Client: The target is a DUF4873 domain-containing protein from Nocardia: MSFGHGHENDHFDGYAGAAELTVGETPLRVEVTMRGFFHPADGRYQWYGRVVSDDLAELVGSRKSQVSIRTEHGSASATVWEPDLWGRYRIRGFGMPPFEISGIADEEN

My starting antibody Fv, numbered sequentially along each chain, is: VH: QVQLVQSGAEMKKPGASVKVSCKASGYTFTDSAIHWVRQAPGQGLEWMGWIIPYNGKTNYAQKFQDWVTMTRDTSINTAYMELRLRSDDTAVYYCARDRRPLIANSLWDWGQGTLVTVSS VL: DIQMTQSPSFLSASVGDRVTITCRASQGDDNFLAWYQQKPGKAPKLLIYAADELQRGVPSRFGGSGSGTEFTLTISSLQPEDFATYYCQQEKGLTLTFGPGTKVEIK

Modelled complex:
């Protein structure tokens, strides 16, 4: 399978799809949409997005909670908090995200 | 093509109410949120609140809590903003569409605006 | 609520100039910001969403960047039709907040 080319990956450093979100010891199957970028002032990669889950509200409510998130591409620690108007929870993490970063994933540069 | 068409200009006195309509076309009305934003003459944009047409849930900016009521009629794809008017409520009132799903909410489509003039 | 500022409040420039408008938010957990253009007597128009994504039909001379609490709108070569007021907008919780606006005048 050949790698794609080009700058379209600059707009798709992210992930949209199924994930497993673990709150304490409780795993949840969720749908996520995430993006990331390098934050020069912090010197760290930062990533964030939204989590869709019918069950997350009962576990978290409105509180900021530490979670683990796993996708087909990897796992990471993150924080979830306050839902948006669609009921999607906000999620944020730092460092290696649970998804591929386009420049790092391309071994054939 | 998405369109949001608002009702016409209104002239009112303080203490009266105004109800501005916003008729949507070109998308599935219940798949988006409608925000209301106003702009007083010579001033910036001021967010008033949103309604989700699917279920009628609303959220109002604190300044407008107890003064504004947002409703919708899904049978005619129309959102409404009703405001109990005070003398400083002269403004153009816009409806704007916030589509789903997005990572962050943005106002993609705007109505033409409705001038509401409050004079004694 | 988020407090937002924009700088400059007013700006006068010549056709062809590079223009930069800065928006600062008191909190920046989401890192997403939208930019709107408003011409006199018209409704605002979305230019940029998600900090750096151009809305369909927006000329490529417009660009957005930034993260956290500081964001910029750049017009790489100002055109006469770019005379307008520009607003940033951010979301926090269940609310939206607009910046106070930057008026761009063409010399």
């Amino acid at each position: 399978m050949s790698f794609g080319h080009g700058h379209e990956n600059d707009h798709f450093d992210g992930y949209a799809g199924a994930a497993e979100l673990t709150v304490g010891e409780t795993p949840l199957r969720v749908e996520v949409t995430m993006r990331g970028f390098f934050h020069p002032a912090d010197g760290r990669y930062q990533w964030y997005g939204r989590v869709v889950s019918d069950d997350l509200a009962e576990l978290v409510g409105s509180r900021k909670s530490q979670v683990s998130i796993r996708t087909e591409h990897g796992s990471a620690s993150a924080t979830v908090w306050e839902p948006d108007l669609w009921g999607r929870y906000r999620i944020r993490g730092f460092g290696m995200p649970p998804f591929e970063i386009s420049g790092i994933a391309d071994e054939e540069n | 093509q998405v369109q949001l068409v608002q009702s016409g200009a209104e002239m009112k006195k303080p203490g009266a109410s105004v109800k501005v309509s916003c008729k949507a076309s070109g998308y599935t009305f219940t798949d988006s949120a409608i925000h209301w934003v106003r702009q007083a003459p010579g001033q910036g944009l001021e967010w008033m609140g949103w309604i989700i047409p699917y279920n009628g849930k609303t959220n109002y900016a604190q300044k407008f809590q107890d003064w504004v009521t947002m409703t919708r009629d899904t049978s005619i794809n129309t959102a409404y903003m009703e405001l109990r008017l005070r003398s400083d409520d002269t403004a153009v009132y816009y409806c704007a569409r916030d589509r789903r799903p997005l990572i962050a909410n943005s106002l993609w489509d705007w109505g033409q605006g409705t001038l509401v003039t409050v004079s004694s | 609520d988020i407090q937002m500022t924009q700088s400059p409040s007013f700006l006068s420039a010549s056709v062809g100039d590079r223009v930069t408008i800065t928006c600062r938010a008191s909190q920046g957990d989401d890192n997403f910001l939208a930019w709107y253009q408003q011409k006199p007597g018209k409704a605002p128009k979305l230019l940029i969403y998600a900090a750096d994504e151009l809305q369909r039909g927006v000329p490529s001379r417009f660009g957005g960047s930034g993260s956290g609490t500081e964001f910029t709108l750049t017009i790489s070569s100002l055109q006469p039709e770019d005379f307008a007021t520009y607003y940033c907008q951010q979301e926090k919780g269940l609310t939206l907040t607009f910046g106070p606006g930057t008026k761009v005048e063409i010399k």

Consultant: Every structure and binding effect here is computed rather than measured.

Client: Heavy-chain I103 in CDR-H3 rests against target T33 and R35, and its backbone hydrogen-bonds to R50. Does I103D improve binding, or is it a liability?

Consultant: It's a predicted liability. No reliable pose emerges, but aspartate probably sacrifices useful nonpolar packing, despite the nearby arginines.

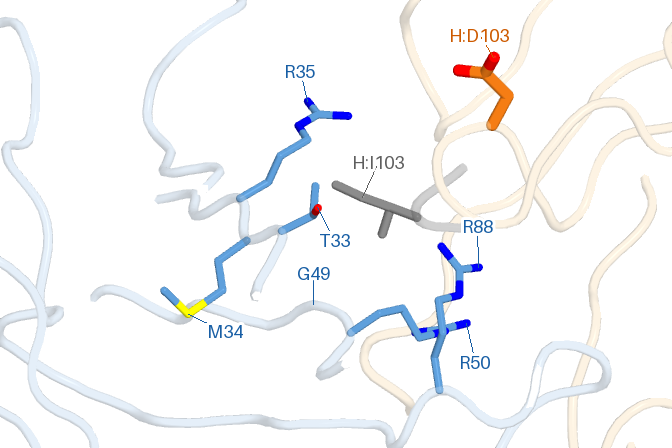
Heavy-chain I103D is overlaid on the earlier pose near target T33, R35 and R50, with the old side chain gray, the new orange and target residues blue. Only one of the repeated predictions is pictured each time, with dashes for its possible hydrogen bonds; only those that persist from model to model count as bonds in the text.

Client: Heavy-chain R100 in CDR-H3 touches target W86, and light-chain D29 in CDR-L1 salt-bridges target R92. Would R100K with D29I disrupt binding?

Consultant: Yes, predicted binding is disrupted, and the pose is uncertain. Losing the salt bridge is a plausible cause, though the mutations aren't separated here.

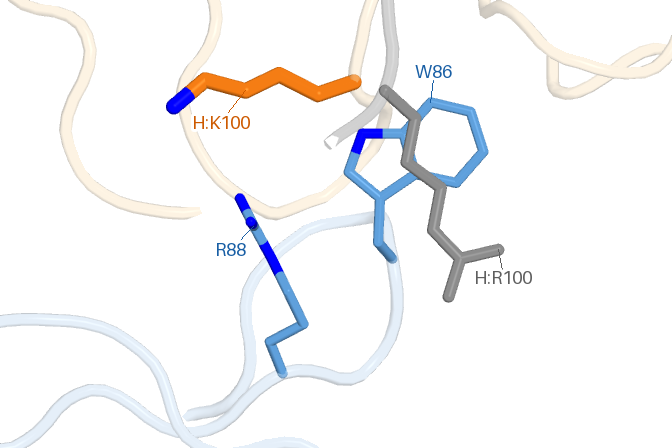
Heavy-chain R100K is overlaid on the earlier pose beside target W86 and R88.

Client: Say we engineer heavy-chain R100G, removing that side chain from target W86, plus light-chain D30Q, where the CDR-L1 aspartate pairs with target R90. Gain, loss, or no real change?

Consultant: A predicted loss, without a dependable pose. Lost packing, a floppier loop or the missing charge could each contribute.

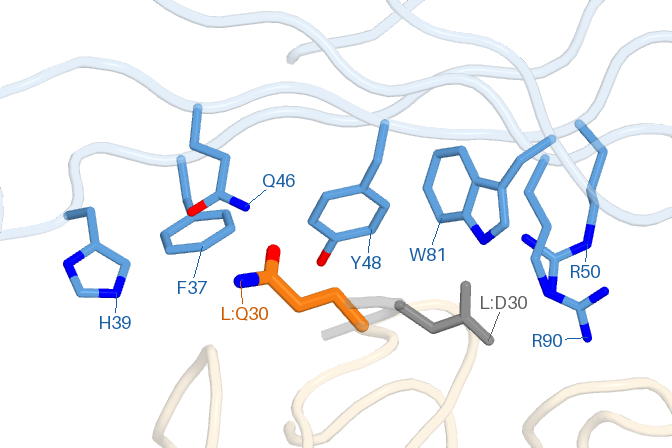
Light-chain D30Q is overlaid on the earlier pose near target R50, W81 and R90.

Client: Light-chain A50 in CDR-L2 makes a backbone hydrogen bond to target R35, and light-chain L94 in CDR-L3 contacts target D84 and L85. Before I order A50P with L94H, does the pair hurt?

Consultant: Yes, modelled binding suffers. With no trustworthy pose, contacts can't tell us which mutation is responsible.

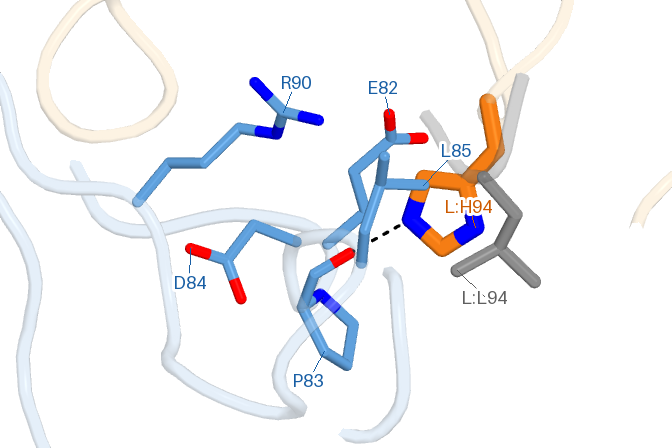
Light-chain L94H appears with target E82, D84 and L85.

Client: Does light-chain A50P with heavy-chain I103L cost us anything? Both original residues contact target R35.

Consultant: No cost; predicted binding holds, so the starting design remains the incumbent. The pose shifts, leaving the leucine grazing target Y48 and R50, and the proline grazing F37. Light-chain D52 loses its bridge to target R35, while heavy-chain I52 gains contact with target W86, perhaps compensating.

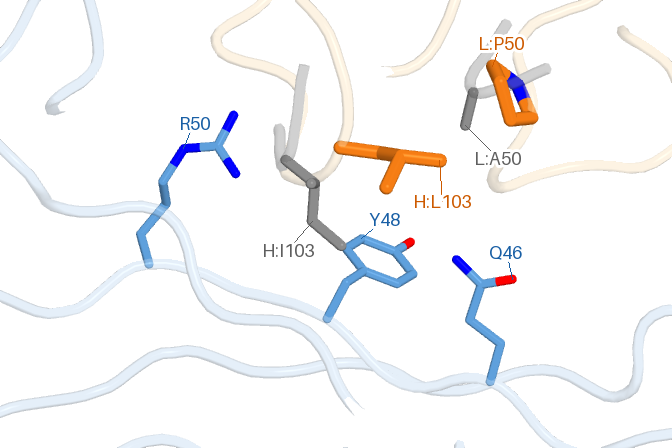
Heavy-chain I103L and light-chain A50P appear with target Y48 and R50, the old binder overlaid on the new pose.

Client: Heavy-chain N105 in CDR-H3 only brushes target L85, W86 and R88. Does N105W, with heavy-chain I103L at the target T33 and R35 contact, help or hinder?

Consultant: It's predicted to hinder, and the pose is unresolved. Tryptophan may be too bulky, since the leucine is tolerated in another pairing.

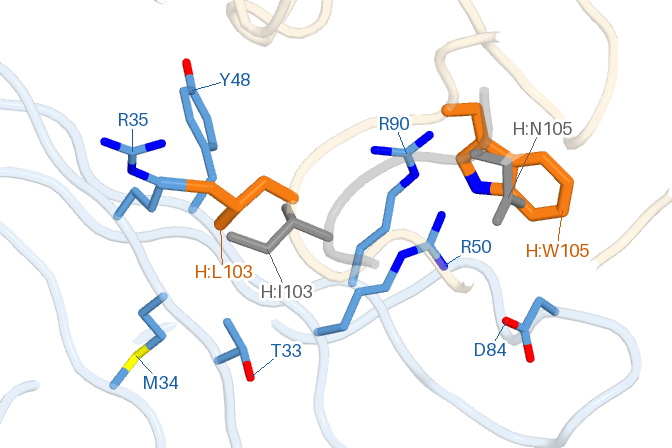
Heavy-chain I103L and N105W appear with target T33, R35, R50 and D84.

Client: Light-chain K92 in CDR-L3 skims target W81, E82 and R90. Would K92A disrupt binding?

Consultant: No, modelled binding looks undisturbed, and the incumbent stays. Alanine just reaches target E82, and the lysine apparently contributes little in this design.

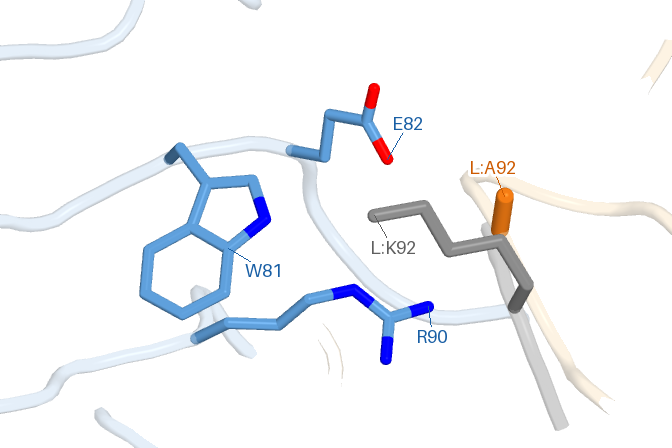
Light-chain K92A appears with target W81, E82 and R90.

Client: The backbone of heavy-chain L102 in CDR-H3 hydrogen-bonds to target R88. Say we engineer L102P: gain, loss, or no real change?

Consultant: A large predicted gain, making this variant the incumbent. Proline keeps that bond and adds packing against target T33. Heavy-chain I103 and N105 also settle against target G49 and L85, respectively. The ring probably holds the loop in a shape suited to the target's strands.

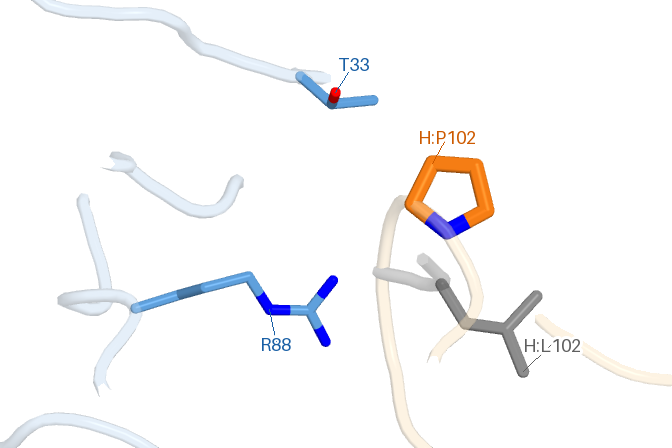
Heavy-chain L102P appears with target T33 and R88.

Client: Heavy-chain I52 in CDR-H2 leans on target L85, and light-chain D52 in CDR-L2 salt-bridges target R35. Before I order I52Y with D52E, do they hurt?

Consultant: Yes, predicted binding suffers badly, with no convincing pose. Both side chains grow, so crowding is possible at either site.

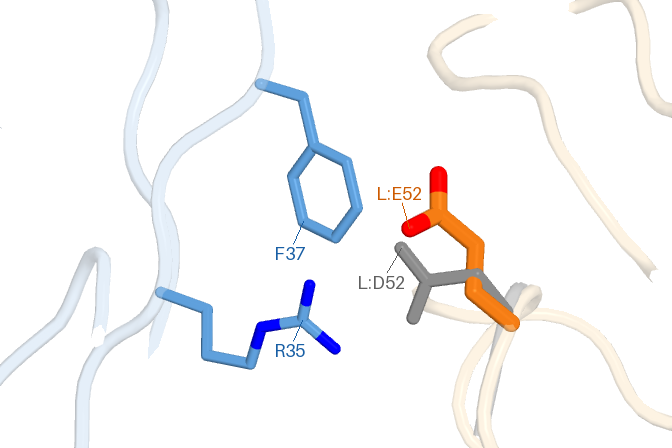
Light-chain D52E is overlaid on the earlier pose beside target R35 and F37.

Client: Heavy-chain I103 now lies against target T33, M34, R35 and G49. Does I103D cost us anything in this incumbent?

Consultant: Yes, a great deal of predicted binding. The pose is again uncertain, but this patch seems to want a nonpolar side chain.

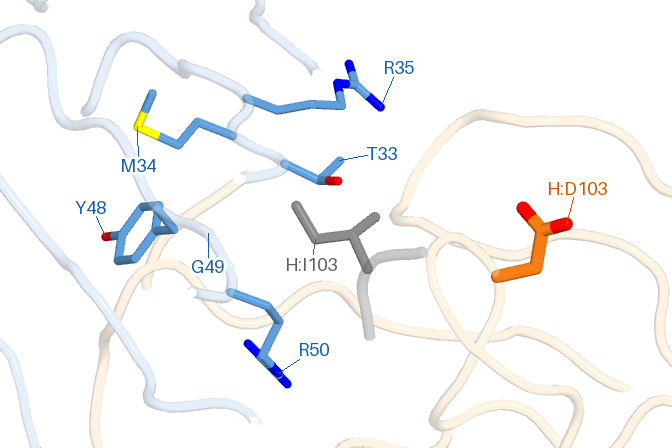
Heavy-chain I103D is overlaid on the incumbent's pose near target T33, M34, R35 and G49.

Client: Light-chain E53 in CDR-L2 salt-bridges target R35, which heavy-chain I103 also touches. Is E53R together with I103D an improvement or a liability?

Consultant: A severe predicted liability. The aspartate bridges to target R35 and hydrogen-bonds to Y48, while the arginine contacts target F37 and puts positive charge beside R35. The new bonds apparently can't offset that repulsion and the lost isoleucine packing.

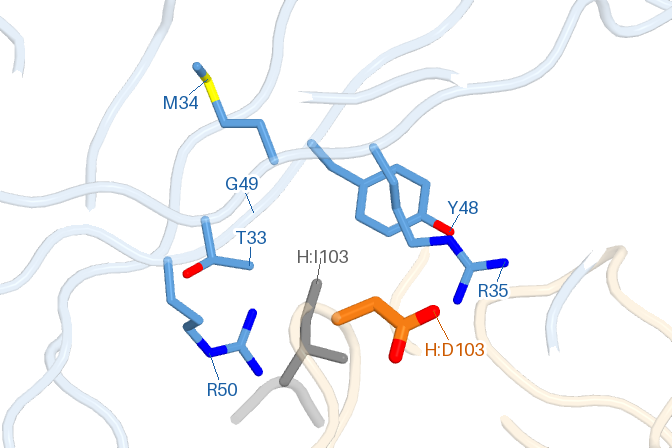
Heavy-chain I103D appears with target T33, R35 and Y48.

Client: Would light-chain D52A, giving up its salt bridge to target R35, disrupt binding?

Consultant: Yes, modelled binding weakens. Alanine touches target F37, but so small a contact probably can't replace the charge pair.

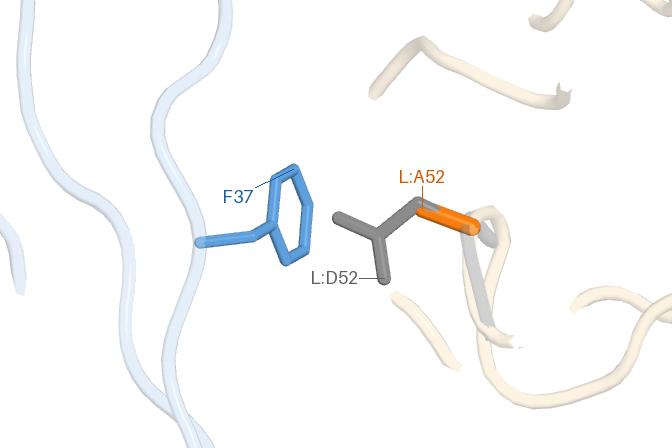
Light-chain D52A appears beside target F37, the old binder overlaid on the new pose.

Client: Light-chain F32 in CDR-L1 contacts target R35, F37 and Y48. Say we combine F32V with light-chain D52R, again replacing the salt-bridging aspartate. Gain, loss, or no real change?

Consultant: A predicted gain, and both mutations join the incumbent. Valine keeps the target Y48 contact, while arginine lies against target F37 and hydrogen-bonds to Y48. Its length and polar tip may supply what alanine cannot, though this variant alone can't assign credit.

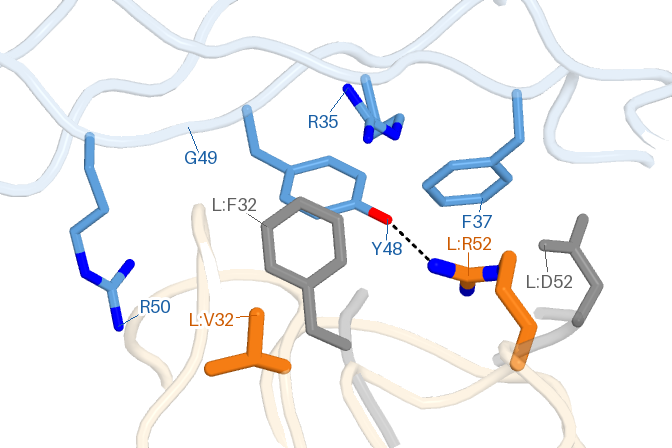
Light-chain F32V and D52R appear with target R35, F37 and Y48.

Client: Before I order the light-chain reversion R52D, does replacing that arginine at target F37 and Y48 hurt?

Consultant: Yes, predicted binding suffers. The bridge to target R35 returns, but light-chain N31 loses its hydrogen bond to target Q46. Alongside light-chain V32, then, arginine is preferred, probably for its contacts with the aromatic pair.

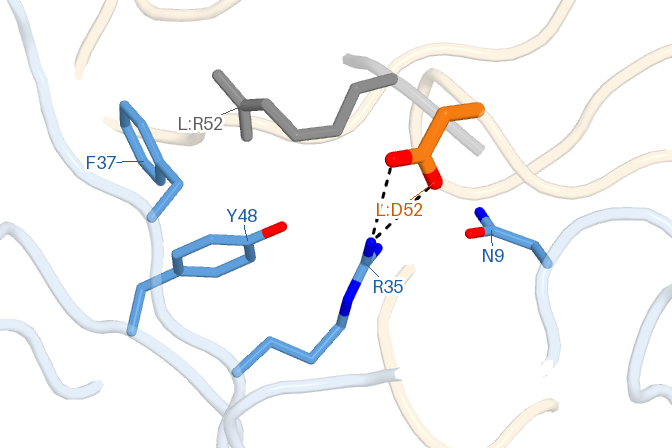
Light-chain R52D appears with target R35, F37 and Y48.

Client: Light-chain N31 in CDR-L1 touches target F37 and Y48 and hydrogen-bonds to Q46, while light-chain L94 meets target D84 and L85. Does N31Y with L94T cost us anything?

Consultant: No, it gains predicted binding and becomes the incumbent. Tyrosine keeps those contacts and adds packing against target Q46 and R92, while threonine retains leucine's partners. Light-chain framework S67 loses a hydrogen bond to target H39. The broad ring may explain the gain, but neither mutation is tested alone.

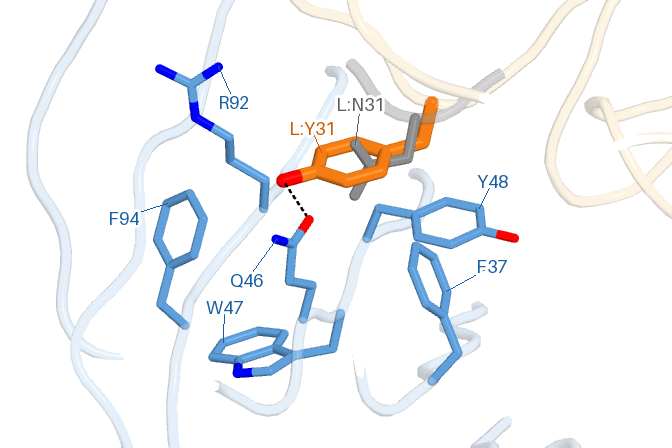
Light-chain N31Y appears with target F37, Q46, Y48 and R92.

Client: Heavy-chain R100 rests on target W86, near the like-charged target R88. Does R100K alone improve binding, or is it a liability?

Consultant: Neither; it's predicted to be neutral and isn't kept. Lysine also lies against target W86, suggesting that either long side chain serves.

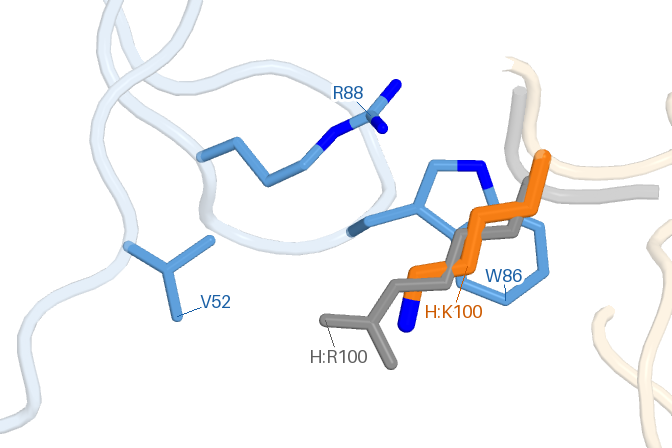
Heavy-chain R100K appears with target V52, W86 and R88.

Client: Heavy-chain I52 now contacts target L85 and W86. Would I52K disrupt binding?

Consultant: No, computed binding looks undisturbed, and the incumbent stays. Lysine keeps both contacts and hydrogen-bonds to the backbone of target L85. The cost of partly burying its charge may cancel that benefit.

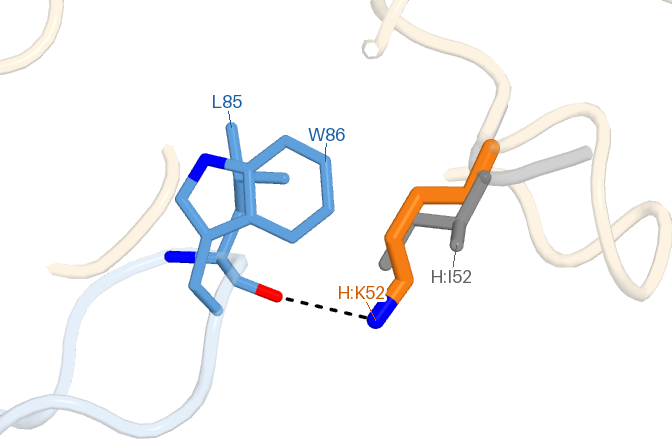
Heavy-chain I52K appears with target L85 and W86.

Client: Which design is best overall?

Consultant: The one carrying heavy-chain L102P and light-chain N31Y, F32V, D52R and L94T. It has a confidently modelled interface and far better predicted binding than the start: VH: QVQLVQSGAEMKKPGASVKVSCKASGYTFTDSAIHWVRQAPGQGLEWMGWIIPYNGKTNYAQKFQDWVTMTRDTSINTAYMELRLRSDDTAVYYCARDRRPPIANSLWDWGQGTLVTVSS VL: DIQMTQSPSFLSASVGDRVTITCRASQGDDYVLAWYQQKPGKAPKLLIYAARELQRGVPSRFGGSGSGTEFTLTISSLQPEDFATYYCQQEKGTTLTFGPGTKVEIK

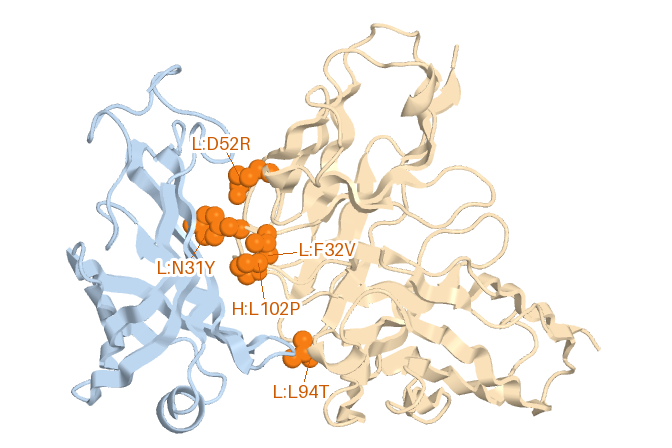
The final complex shows the target pale blue, the binder pale orange and the mutated side chains as orange spheres.

Client: What does this target want from a binder?

Consultant: The predictions favor a CDR-H3 whose backbone hydrogen-bonds to target R88, with proline at heavy-chain 102 and a nonpolar residue at 103 against target T33. Heavy-chain A33, W50, I52 and R100 cover target L85 and W86, and lysine is tolerated at either 52 or 100.

They also favor light-chain R52 and, as parts of paired mutations, Y31 and V32 around target F37 and Y48. Acidic light-chain D29, D30, E53 and E91 meet the target's arginines and look worth keeping, although none is tested alone.

Avoid aspartate at heavy-chain 103 and alanine at light-chain 52. On weaker evidence, avoid large aromatics at heavy-chain 52 and 105, and arginine at light-chain 53. Even on this arginine-rich surface, a salt bridge isn't expected to make up for losing a side chain that fits well.